A surface that mixes flexible, nonpolar methionines with acidic and basic side chains poses a double problem: a binder must cover the former without burying the latter unpaired. Such a site lies, mostly on helices, on the N,N'-diacetylchitobiose-specific enzyme IIB component of the phosphotransferase system, here the target of an antibody Fv. Nothing has been tested at the bench; all structures and effects on binding are model predictions.

Target sequence: MKNIVLCCAAGMSTSMLVQRMQAAAQQKGVEVSIKAVPVAEFKDNLAAADIILLGPQVKYEQAKLQAMADPFGKKVAVIDMMDYGMMKGDAVLDKALKLME

Starting Fv: VH: EVQLQQSGAELARPGASVKLSCKASGYTFITDVIQWVKQRPGQGLEWIGAILLGNGQTRYIQNFKGKATLTADKSSSTAYMQLSSLASEDSAVYYCARPDYERLIFTMAYWGQGTSVTVSS VL: DIVMTQSPASLSMAIGEKVTIRCITSTDVSTSLNWYQQKPGEPPKLLISEASKLVPGVPSRFSSSGYGTDFVFTIENMLSEDVADYYCLQDYSDTYTFGGGTKLEIK

The two are predicted to dock like this:
């Protein structure tokens, strides 16, 4: 089972994106755990995550968070702005799965 | 407070092109997506495509590839749709629409007033 | 493209009656199904998002349910102001599609 962790800015709910990603995983028959946490909780979730996805509004954190993730061999990727704006859970899930291969 | 102001009615001849505009006012988000919808007189709604104001990324439904071209001017928060090779079936009202991110509604929630395009010889 | 079959195409109802409109999708759209109302000369108005979430400010006599491919929209106790065209919309895929619409009139 793969663990996908989303880190997004405060004041913007990612719960709908997570729900749409979960629905897409069920339709594809893929076993994943998907959850969203505040950026402040990144370190506490890093060890359990197989990949970390950043909301586009916190893209400026990517280099810092990737440096923290590198010793663990884990990828920190920014969610595509169009996929986020249109709440495309399927596309976000597919891209995350490819990056974990 | 959030508004989508569309350009005025267009009268065009077959084979011509027209360019419609949709100006977003109020505040906008970096992830704002302007979507376009066609409605012919007395008929239903057709989704055309979407454009991301922040970087100009687009998506089109197959039927409108080659017919509609979406562009954006980020500095003026304005989206454009050019319709090419106009024919009588392009006579319609064209709407622009966007999500309501404050209410967490990610489908088309705010709509412009619509722009009428009439194609006649 | 996901095909949307909306029924009925037209419906005449008396004030106070229950209105039922159905939307069937060609593939599973999960809860990514929305309902719009459109009155003559006006742009569409979103009533319900995410299959069942009533938009703030929309009267509670409007409701919808469903999941996957089969969705139902309901107006309890129809009022004269509910005379309009109604459309379902899927926003599950990269490209969106509307149902064919339902014209609602007073009997």
């Amino acid at each position: 089972m793969k663990n996908i962790v989303l880190c997004c800015a405060a004041g913007m709910s990612t719960s709908m994106l997570v729900q749409r990603m979960q629905a897409a995983a069920q339709q594809k028959g893929v076993e994943v755990s998907i959850k969203a946490v505040p950026v402040a909780e990144f370190k506490d979730n890093l060890a359990a995550a197989d990949i970390i996805l950043l909301g586009p509004q916190v893209k400026y954190e990517q280099a810092k968070l990737q440096a923290m993730a590198d010793p663990f061999g884990k990828k920190v990727a920014v969610i595509d702005m169009m996929d986020y704006g249109m709440m495309k859970g399927d596309a976000v899930l597919d891209k995350a799965l490819k990056l974990m291969e | 407070e959030v508004q989508l102001q569309q350009s005025g009615a267009e009268l065009a001849r077959p084979g011509a092109s027209v360019k419609l505009s949709c100006k977003a006012s109020g505040y906008t988000f970096i992830t704002d997506v302007i979507q376009w919808v066609k409605q012919r007189p007395g008929q239903g709604l057709e989704w055309i495509g979407a454009i991301l104001l922040g970087n100009g990324q687009t998506r089109y439904i197959q039927n409108f590839k080659g017919k509609a071209t979406l562009t954006a001017d980020k500095s003026s928060s304005t989206a454009y749709m050019q319709l090419s090779s106009l024919a009588s079936e392009d006579s319609a009202v064209y709407y622009c629409a966007r999500p309501d991110y404050e209410r967490l509604i990610f489908t088309m929630a705010y709509w412009g007033q619509g722009t009428s395009v009439t194609v006649s010889s | 493209d996901i095909v949307m079959t909306q029924s009925p195409a037209s419906l005449s109802m008396a004030i106070g009656e229950k209105v039922t409109i159905r939307c069937i999708t060609s593939t599973d759209v999960s809860t990514s199904l929305n309902w719009y109302q459109q009155k003559p000369g006006e742009p569409p108005k979103l009533l319900i998002s995410e299959a069942s979430k009533l938009v703030p400010g929309v009267p509670s006599r409007f409701s919808s349910s469903g999941y996957g491919t089969d969705f139902v929209f309901t107006i309890e106790n129809m009022l004269s102001e509910d005379v309009a065209d109604y459309y379902c919309l899927q926003d599950y895929s990269d490209t969106y599609t509307f149902g064919g619409g339902t014209k609602l009139e007073i009997k």

Antibody residues are marked HC (heavy chain) or LC (light chain) and numbered sequentially along each chain; unmarked residues belong to the target. Each trial mutates the reference, the best design so far, and is compared with it.

The first trial is HC L52Y + HC L104D. HC L52, in CDR-H2, packs against M81 and M82, while HC L104, in CDR-H3, grazes S13 and M16. Predicted binding is essentially unchanged. The tyrosine meets the same methionines and the aspartate only brushes S13, so the extra bulk and charge seem to find little new to engage.

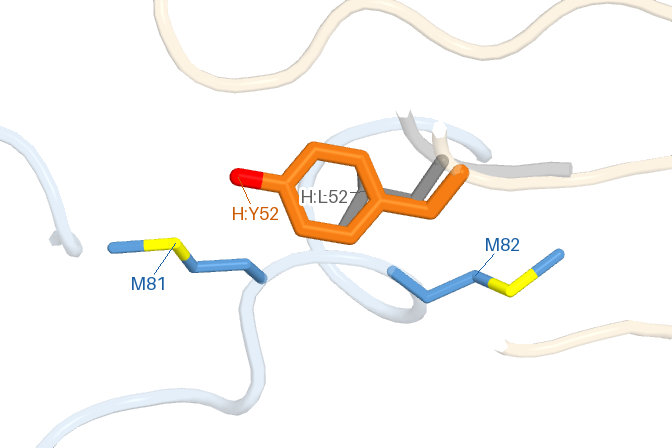
HC L52Y beside M81 and M82, with the old side chain in gray, the new one in orange and target residues in blue. Here and below, any dashes link polar atoms that lie close in one sampled model; the text follows the consensus of the predictions, so the two can differ.

HC L104V + LC S30Y alters the same CDR-H3 leucine and a CDR-L1 serine that lightly touches A23 and Q27. The pair performs on a par with the reference in silico. Valine now rests on M12 and M16, and tyrosine on Q27, but these contacts may be too peripheral to matter.

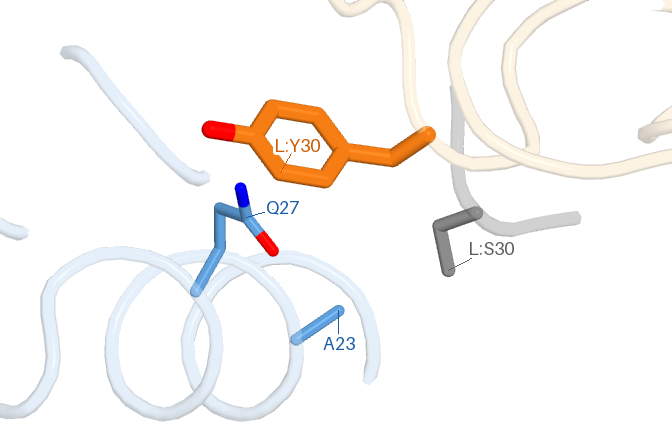
LC S30Y with A23 and Q27.

In HC I30L + HC L52M, the CDR-H1 isoleucine starts in faint contact with Q57 and M81, and the leucine against M81 and M82. The modelled interface neither improves nor deteriorates. HC L30 finds no lasting partner, and HC M52 apparently just reproduces the leucine's packing.

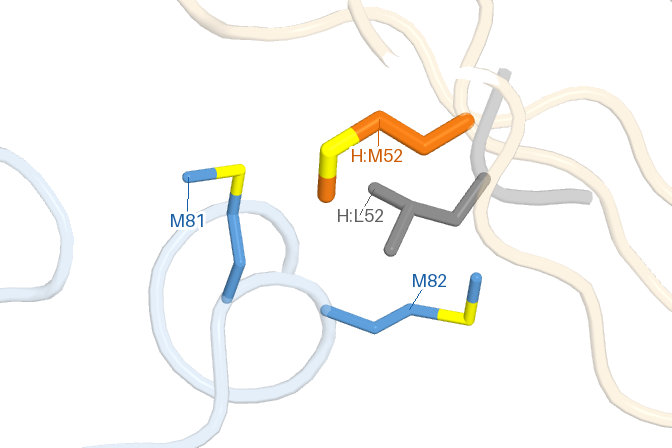
HC L52M with M81 and M82.

HC A50H replaces a small CDR-H2 residue lying against M86. The mutation is predicted to impair binding severely, and no reliable pose emerges. A rigid, polar ring may be hard to accommodate beside the methionines, though there is no dependable structure to confirm this.

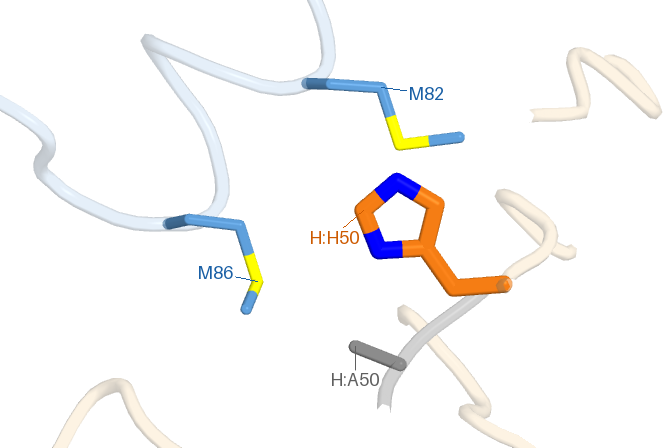
HC A50H with M82 and M86.

LC D91L removes a CDR-L3 aspartate that forms a salt bridge with R20 and a backbone hydrogen bond with K88. The variant underperforms in silico, and its placement on the target is uncertain. Leucine cannot pair with a charge, so it plausibly suits this basic neighbourhood less well than an acid.

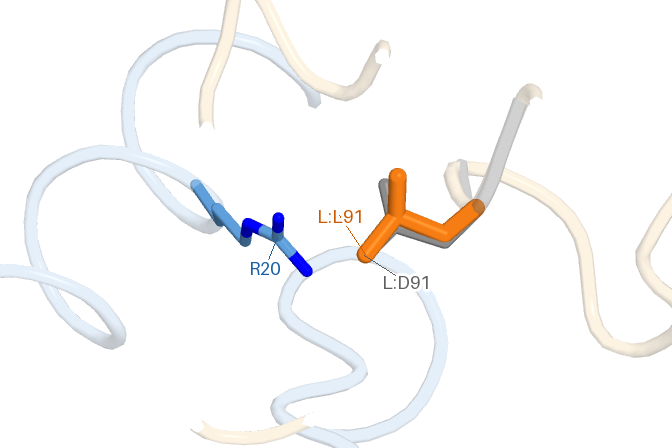
LC D91L near R20, with the variant laid onto the earlier design's pose.

HC A50L + LC D94I changes the alanine against M86 and a CDR-L3 aspartate that skims M86 and K88. Together they are expected neither to help nor to hurt. Both new side chains pack on M82 and M86, and the isoleucine also on K88. However, the pose shifts, breaking the salt bridge from HC R59 to D83 and the hydrogen bond from HC Y101 to the G85 backbone. Gains and losses may cancel.

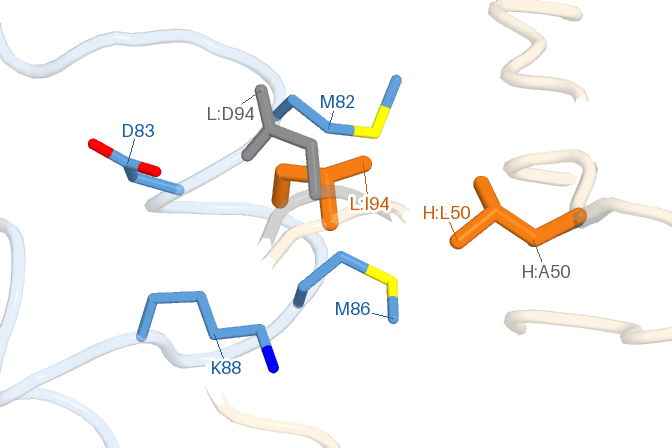
LC D94I and HC A50L with M82, D83, M86 and K88, the old binder laid onto the new pose.

LC S93D substitutes a CDR-L3 serine whose backbone hydrogen-bonds to K88. No clear change in binding is predicted. That bond survives, as a main-chain interaction can, but the acid forms no salt bridge with the lysine, and LC E50 loses its own with R20.

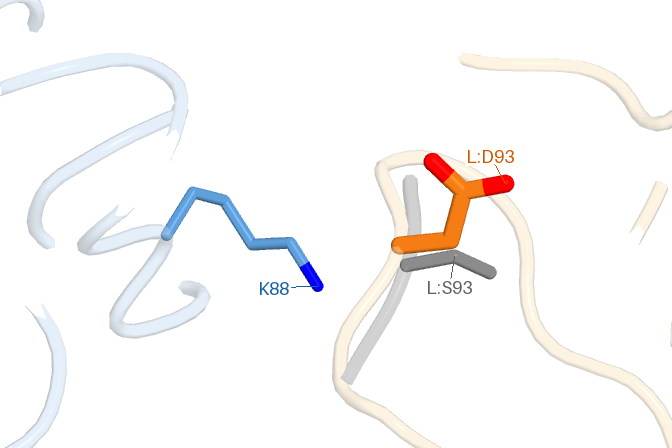
LC S93D with K88.

LC S32D concerns a CDR-L1 serine at the fringe of R20. In silico, the variant matches the reference. Although LC Y92 gains a backbone hydrogen bond to K88, the aspartate still only grazes R20, probably too loosely for the opposite charges to count.

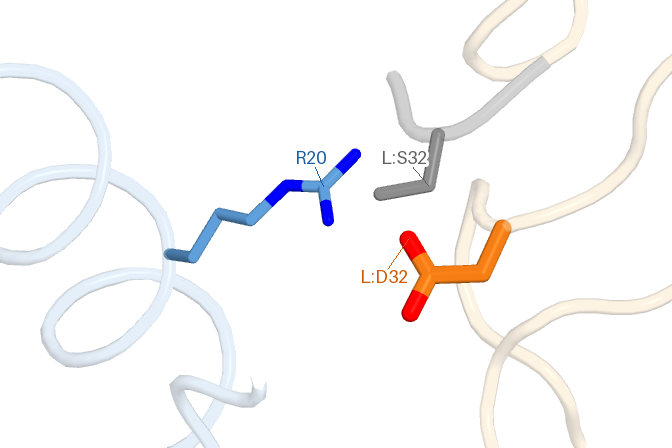
LC S32D with R20.

HC L52V shortens the leucine lying on M81 and M82. This mutation is predicted to improve binding, and the variant becomes the reference. Valine keeps both contacts, while HC T31 now packs on P56 and M81, and HC Q57 hydrogen-bonds to D80. The compact side chain may let its neighbours settle closer, which the larger tyrosine and methionine would not.

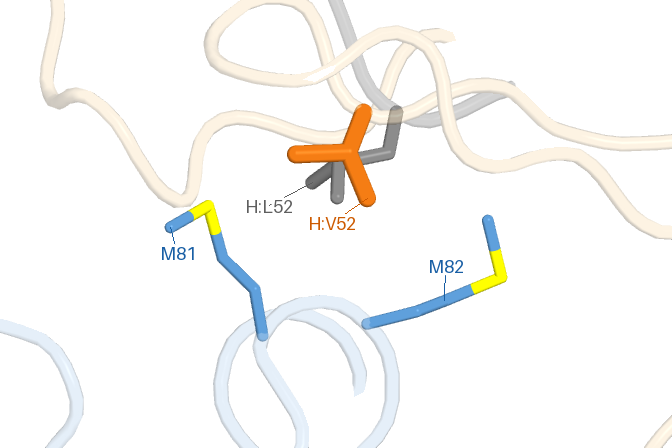
HC L52V with M81 and M82.

HC F106R + LC Y96E replaces two aromatics: the CDR-H3 phenylalanine covers M16 and M87, and the CDR-L3 tyrosine packs on M86 and K88 and hydrogen-bonds to the latter. The modelled interface holds level, and the reference stands. Arginine bonds to the M87 backbone and pairs with D90, while glutamate pairs with K88. These gains are perhaps offset by lost methionine packing and by like charges, with HC R106 near R20 and HC R59 near K88.

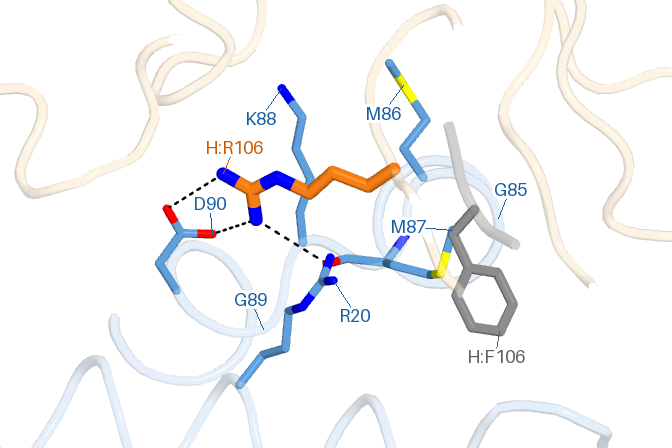
HC F106R with R20, the stretch from G85 to G89, and D90.

HC Q57R + LC S93G alters the serine bonded to K88 and a CDR-H2 glutamine that packs on M82 and hydrogen-bonds to D80 and the M82 backbone. The combination is expected to hurt binding. Arginine makes a salt bridge with D80 but abandons M82, glycine scarcely reaches K88, and HC T31 leaves P56. The new ion pair seems not to repay these losses, though either mutation could be responsible.

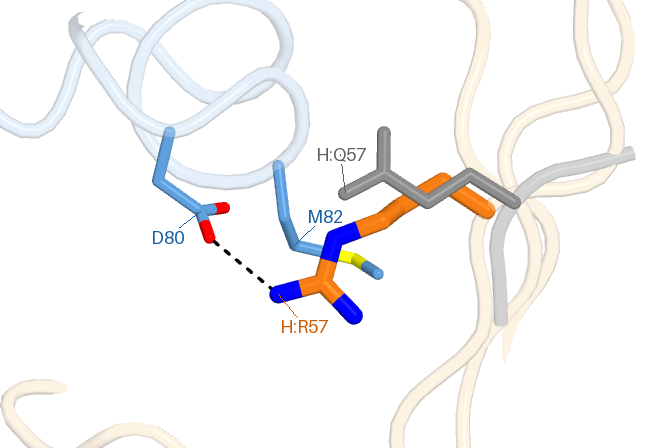
HC Q57R with D80 and M82, the old binder laid onto the new pose.

In HC Y101G + HC F106Q, the CDR-H3 tyrosine initially packs on G85 and bonds to its backbone, and the phenylalanine lies on M16 and M87. The modelled interface deteriorates. Glycine makes no stable contact, glutamine retains M87 but trades M16 for a hydrogen bond and packing with R20, and LC Y96 loses its bond to K88. Removing both rings probably costs too much buried surface.

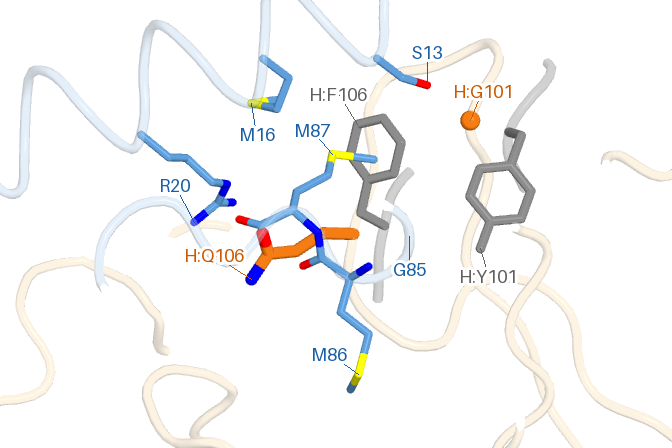
HC F106Q and HC Y101G with S13, M16, R20, G85, M86 and M87.

HC T31I + LC S32L changes a CDR-H1 threonine resting on P56, M81 and Y84, and a serine that now has no consistent partner. The pair outperforms the reference in silico and is carried forward. Isoleucine keeps the threonine's contacts and adds G85, which HC Y101 stops packing against, while leucine reaches D90. Fuller nonpolar packing is the likely benefit, but the two contributions cannot be separated.

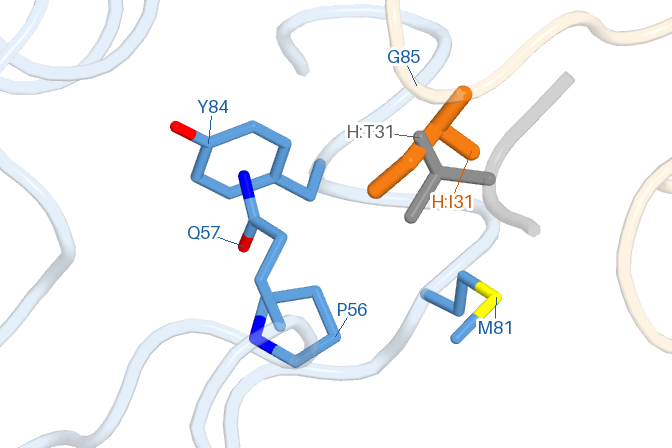
HC T31I with P56, Q57, M81, Y84 and G85.

LC S30R + LC D91E mutates a serine that brushes Q27 and D90, and an aspartate whose contact in this reference is the backbone bond to K88. Binding is predicted to improve, and both mutations join the reference. Glutamate preserves the charge and the bond. Arginine forms salt bridges with D90 and D94 and packs on K28, despite their like charge. The bridges plausibly outweigh that repulsion and the lost hydrogen bonds of HC Y101 and LC Y92, although arginine is not tested alone.

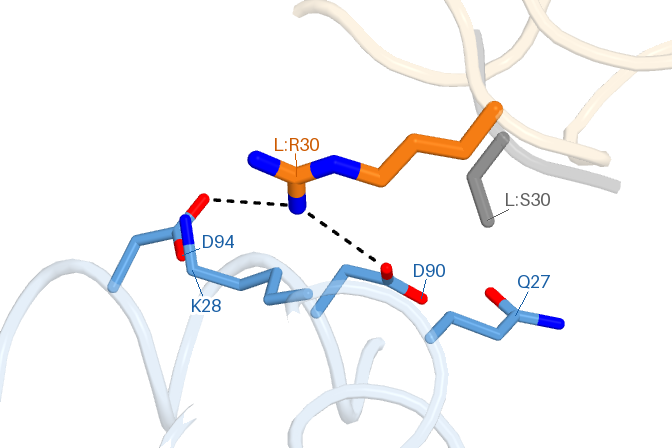
LC S30R with Q27, K28, D90 and D94.

LC L32F + LC E50R replaces the leucine against D90 and the CDR-L2 glutamate paired with R20. The modelled interface deteriorates sharply. Phenylalanine still meets D90, but LC R50 confronts R20 with a positive charge, and LC R30 slips off K28. Since LC S93D lost the same salt bridge harmlessly, repulsion is a likelier cause than the missing bridge, though the bulkier ring may contribute.

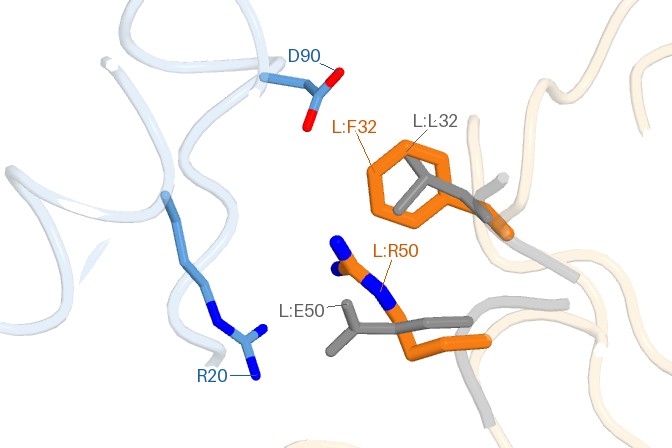
LC L32F and LC E50R with R20 and D90.

HC Q35L + HC I51L involves residues in CDR-H1 and CDR-H2 that lightly touch M86 and M82, respectively. The effect on binding is expected to be negligible, and neither is retained. HC L35 and HC P99 now pack on M86 as LC Y96 releases it, and HC L51 stays marginal, suggesting that contact is merely redistributed.

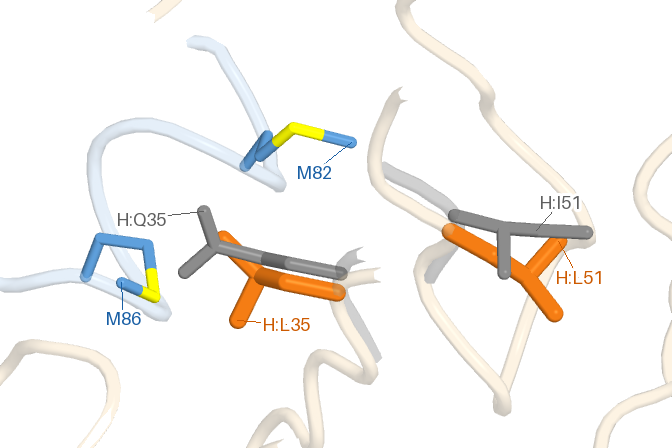
HC Q35L and HC I51L with M82 and M86.

LC Y92D exchanges a CDR-L3 tyrosine in slight contact with K88 and D94. The variant underperforms the reference in silico. It gains a backbone hydrogen bond to K88, and HC I31 packs on P56, while LC R30 loses K28. These contacts do not clearly explain the result; an added acid near D90 and D94 may be unfavorable.

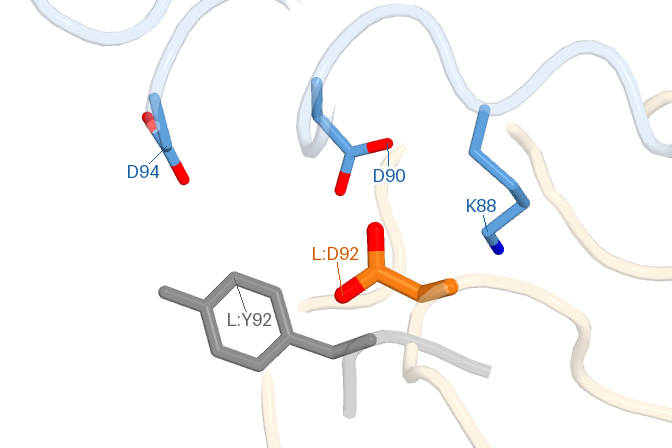
LC Y92D with K88, D90 and D94.

HC Q57Y + HC F106V removes the glutamine bonded to D80 and the M82 backbone, along with the phenylalanine, which now spans M16, M86 and M87. The pair is predicted to impair binding greatly. Tyrosine packs on M82 without either hydrogen bond, valine touches M16, R20 and M87 but not M86, and LC Y96 loses its bond to K88. Gains elsewhere, including a restored bond from HC Y101 to G85, apparently cannot compensate, and neither mutation can be singled out.

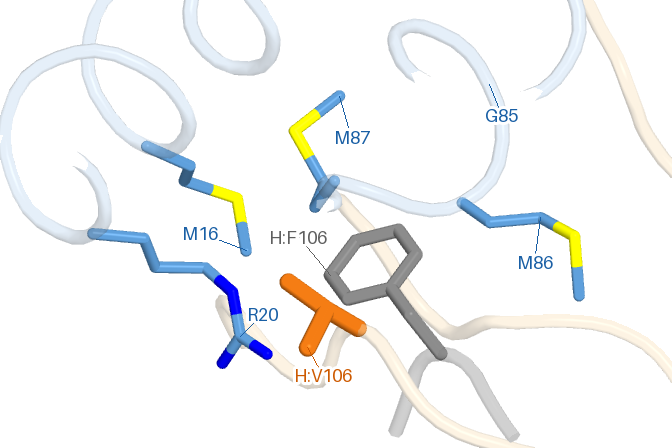
HC F106V with M16, R20, G85, M86 and M87.

The best design therefore carries HC T31I + HC L52V + LC S30R + LC S32L + LC D91E. It far outperforms the starting Fv in silico, and its interface is modelled with confidence.

Final Fv: VH: EVQLQQSGAELARPGASVKLSCKASGYTFIIDVIQWVKQRPGQGLEWIGAIVLGNGQTRYIQNFKGKATLTADKSSSTAYMQLSSLASEDSAVYYCARPDYERLIFTMAYWGQGTSVTVSS VL: DIVMTQSPASLSMAIGEKVTIRCITSTDVRTLLNWYQQKPGEPPKLLISEASKLVPGVPSRFSSSGYGTDFVFTIENMLSEDVADYYCLQEYSDTYTFGGGTKLEIK

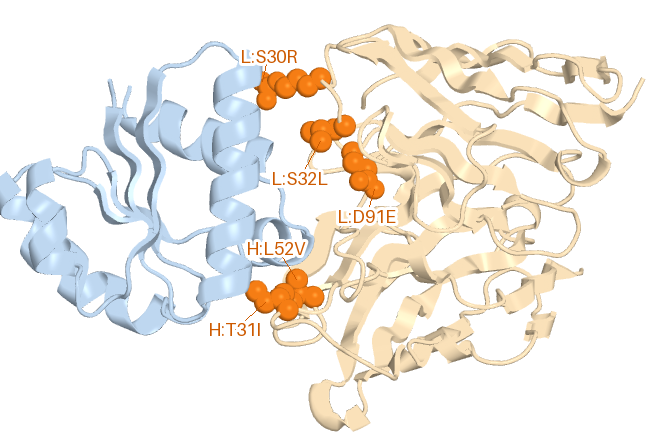
The whole final complex, with the target in pale blue, the binder in pale orange and side chains that differ from the start as orange spheres.

For this target, the predictions favor nonpolar cover of the methionines, bordered by matched polar groups. HC I31, HC V33, HC A50 and HC V52 supply compact aliphatic side chains for M81, M82, Y84, G85 and M86, while the rings of HC F106 and LC Y96 cover M16, M86 and M87 between them. At the border, the models favor a glutamine at HC 57 that bonds to both D80 and the M82 backbone, and arginines at HC 59 for D80 and D83 and at LC 30 for D90 and D94. They also favor leucine at LC 32 and acids at LC 50, facing R20, and LC 91, beside K88.

The predictions argue against histidine at HC 50, leucine at LC 91, an acid at LC 92 and, less certainly, an arginine at LC 50 facing R20. Paired mutations that remove the hydrogen bonds of HC Q57, or shrink HC F106, also fare poorly. Extra contacts alone are not expected to help when they displace those already in place.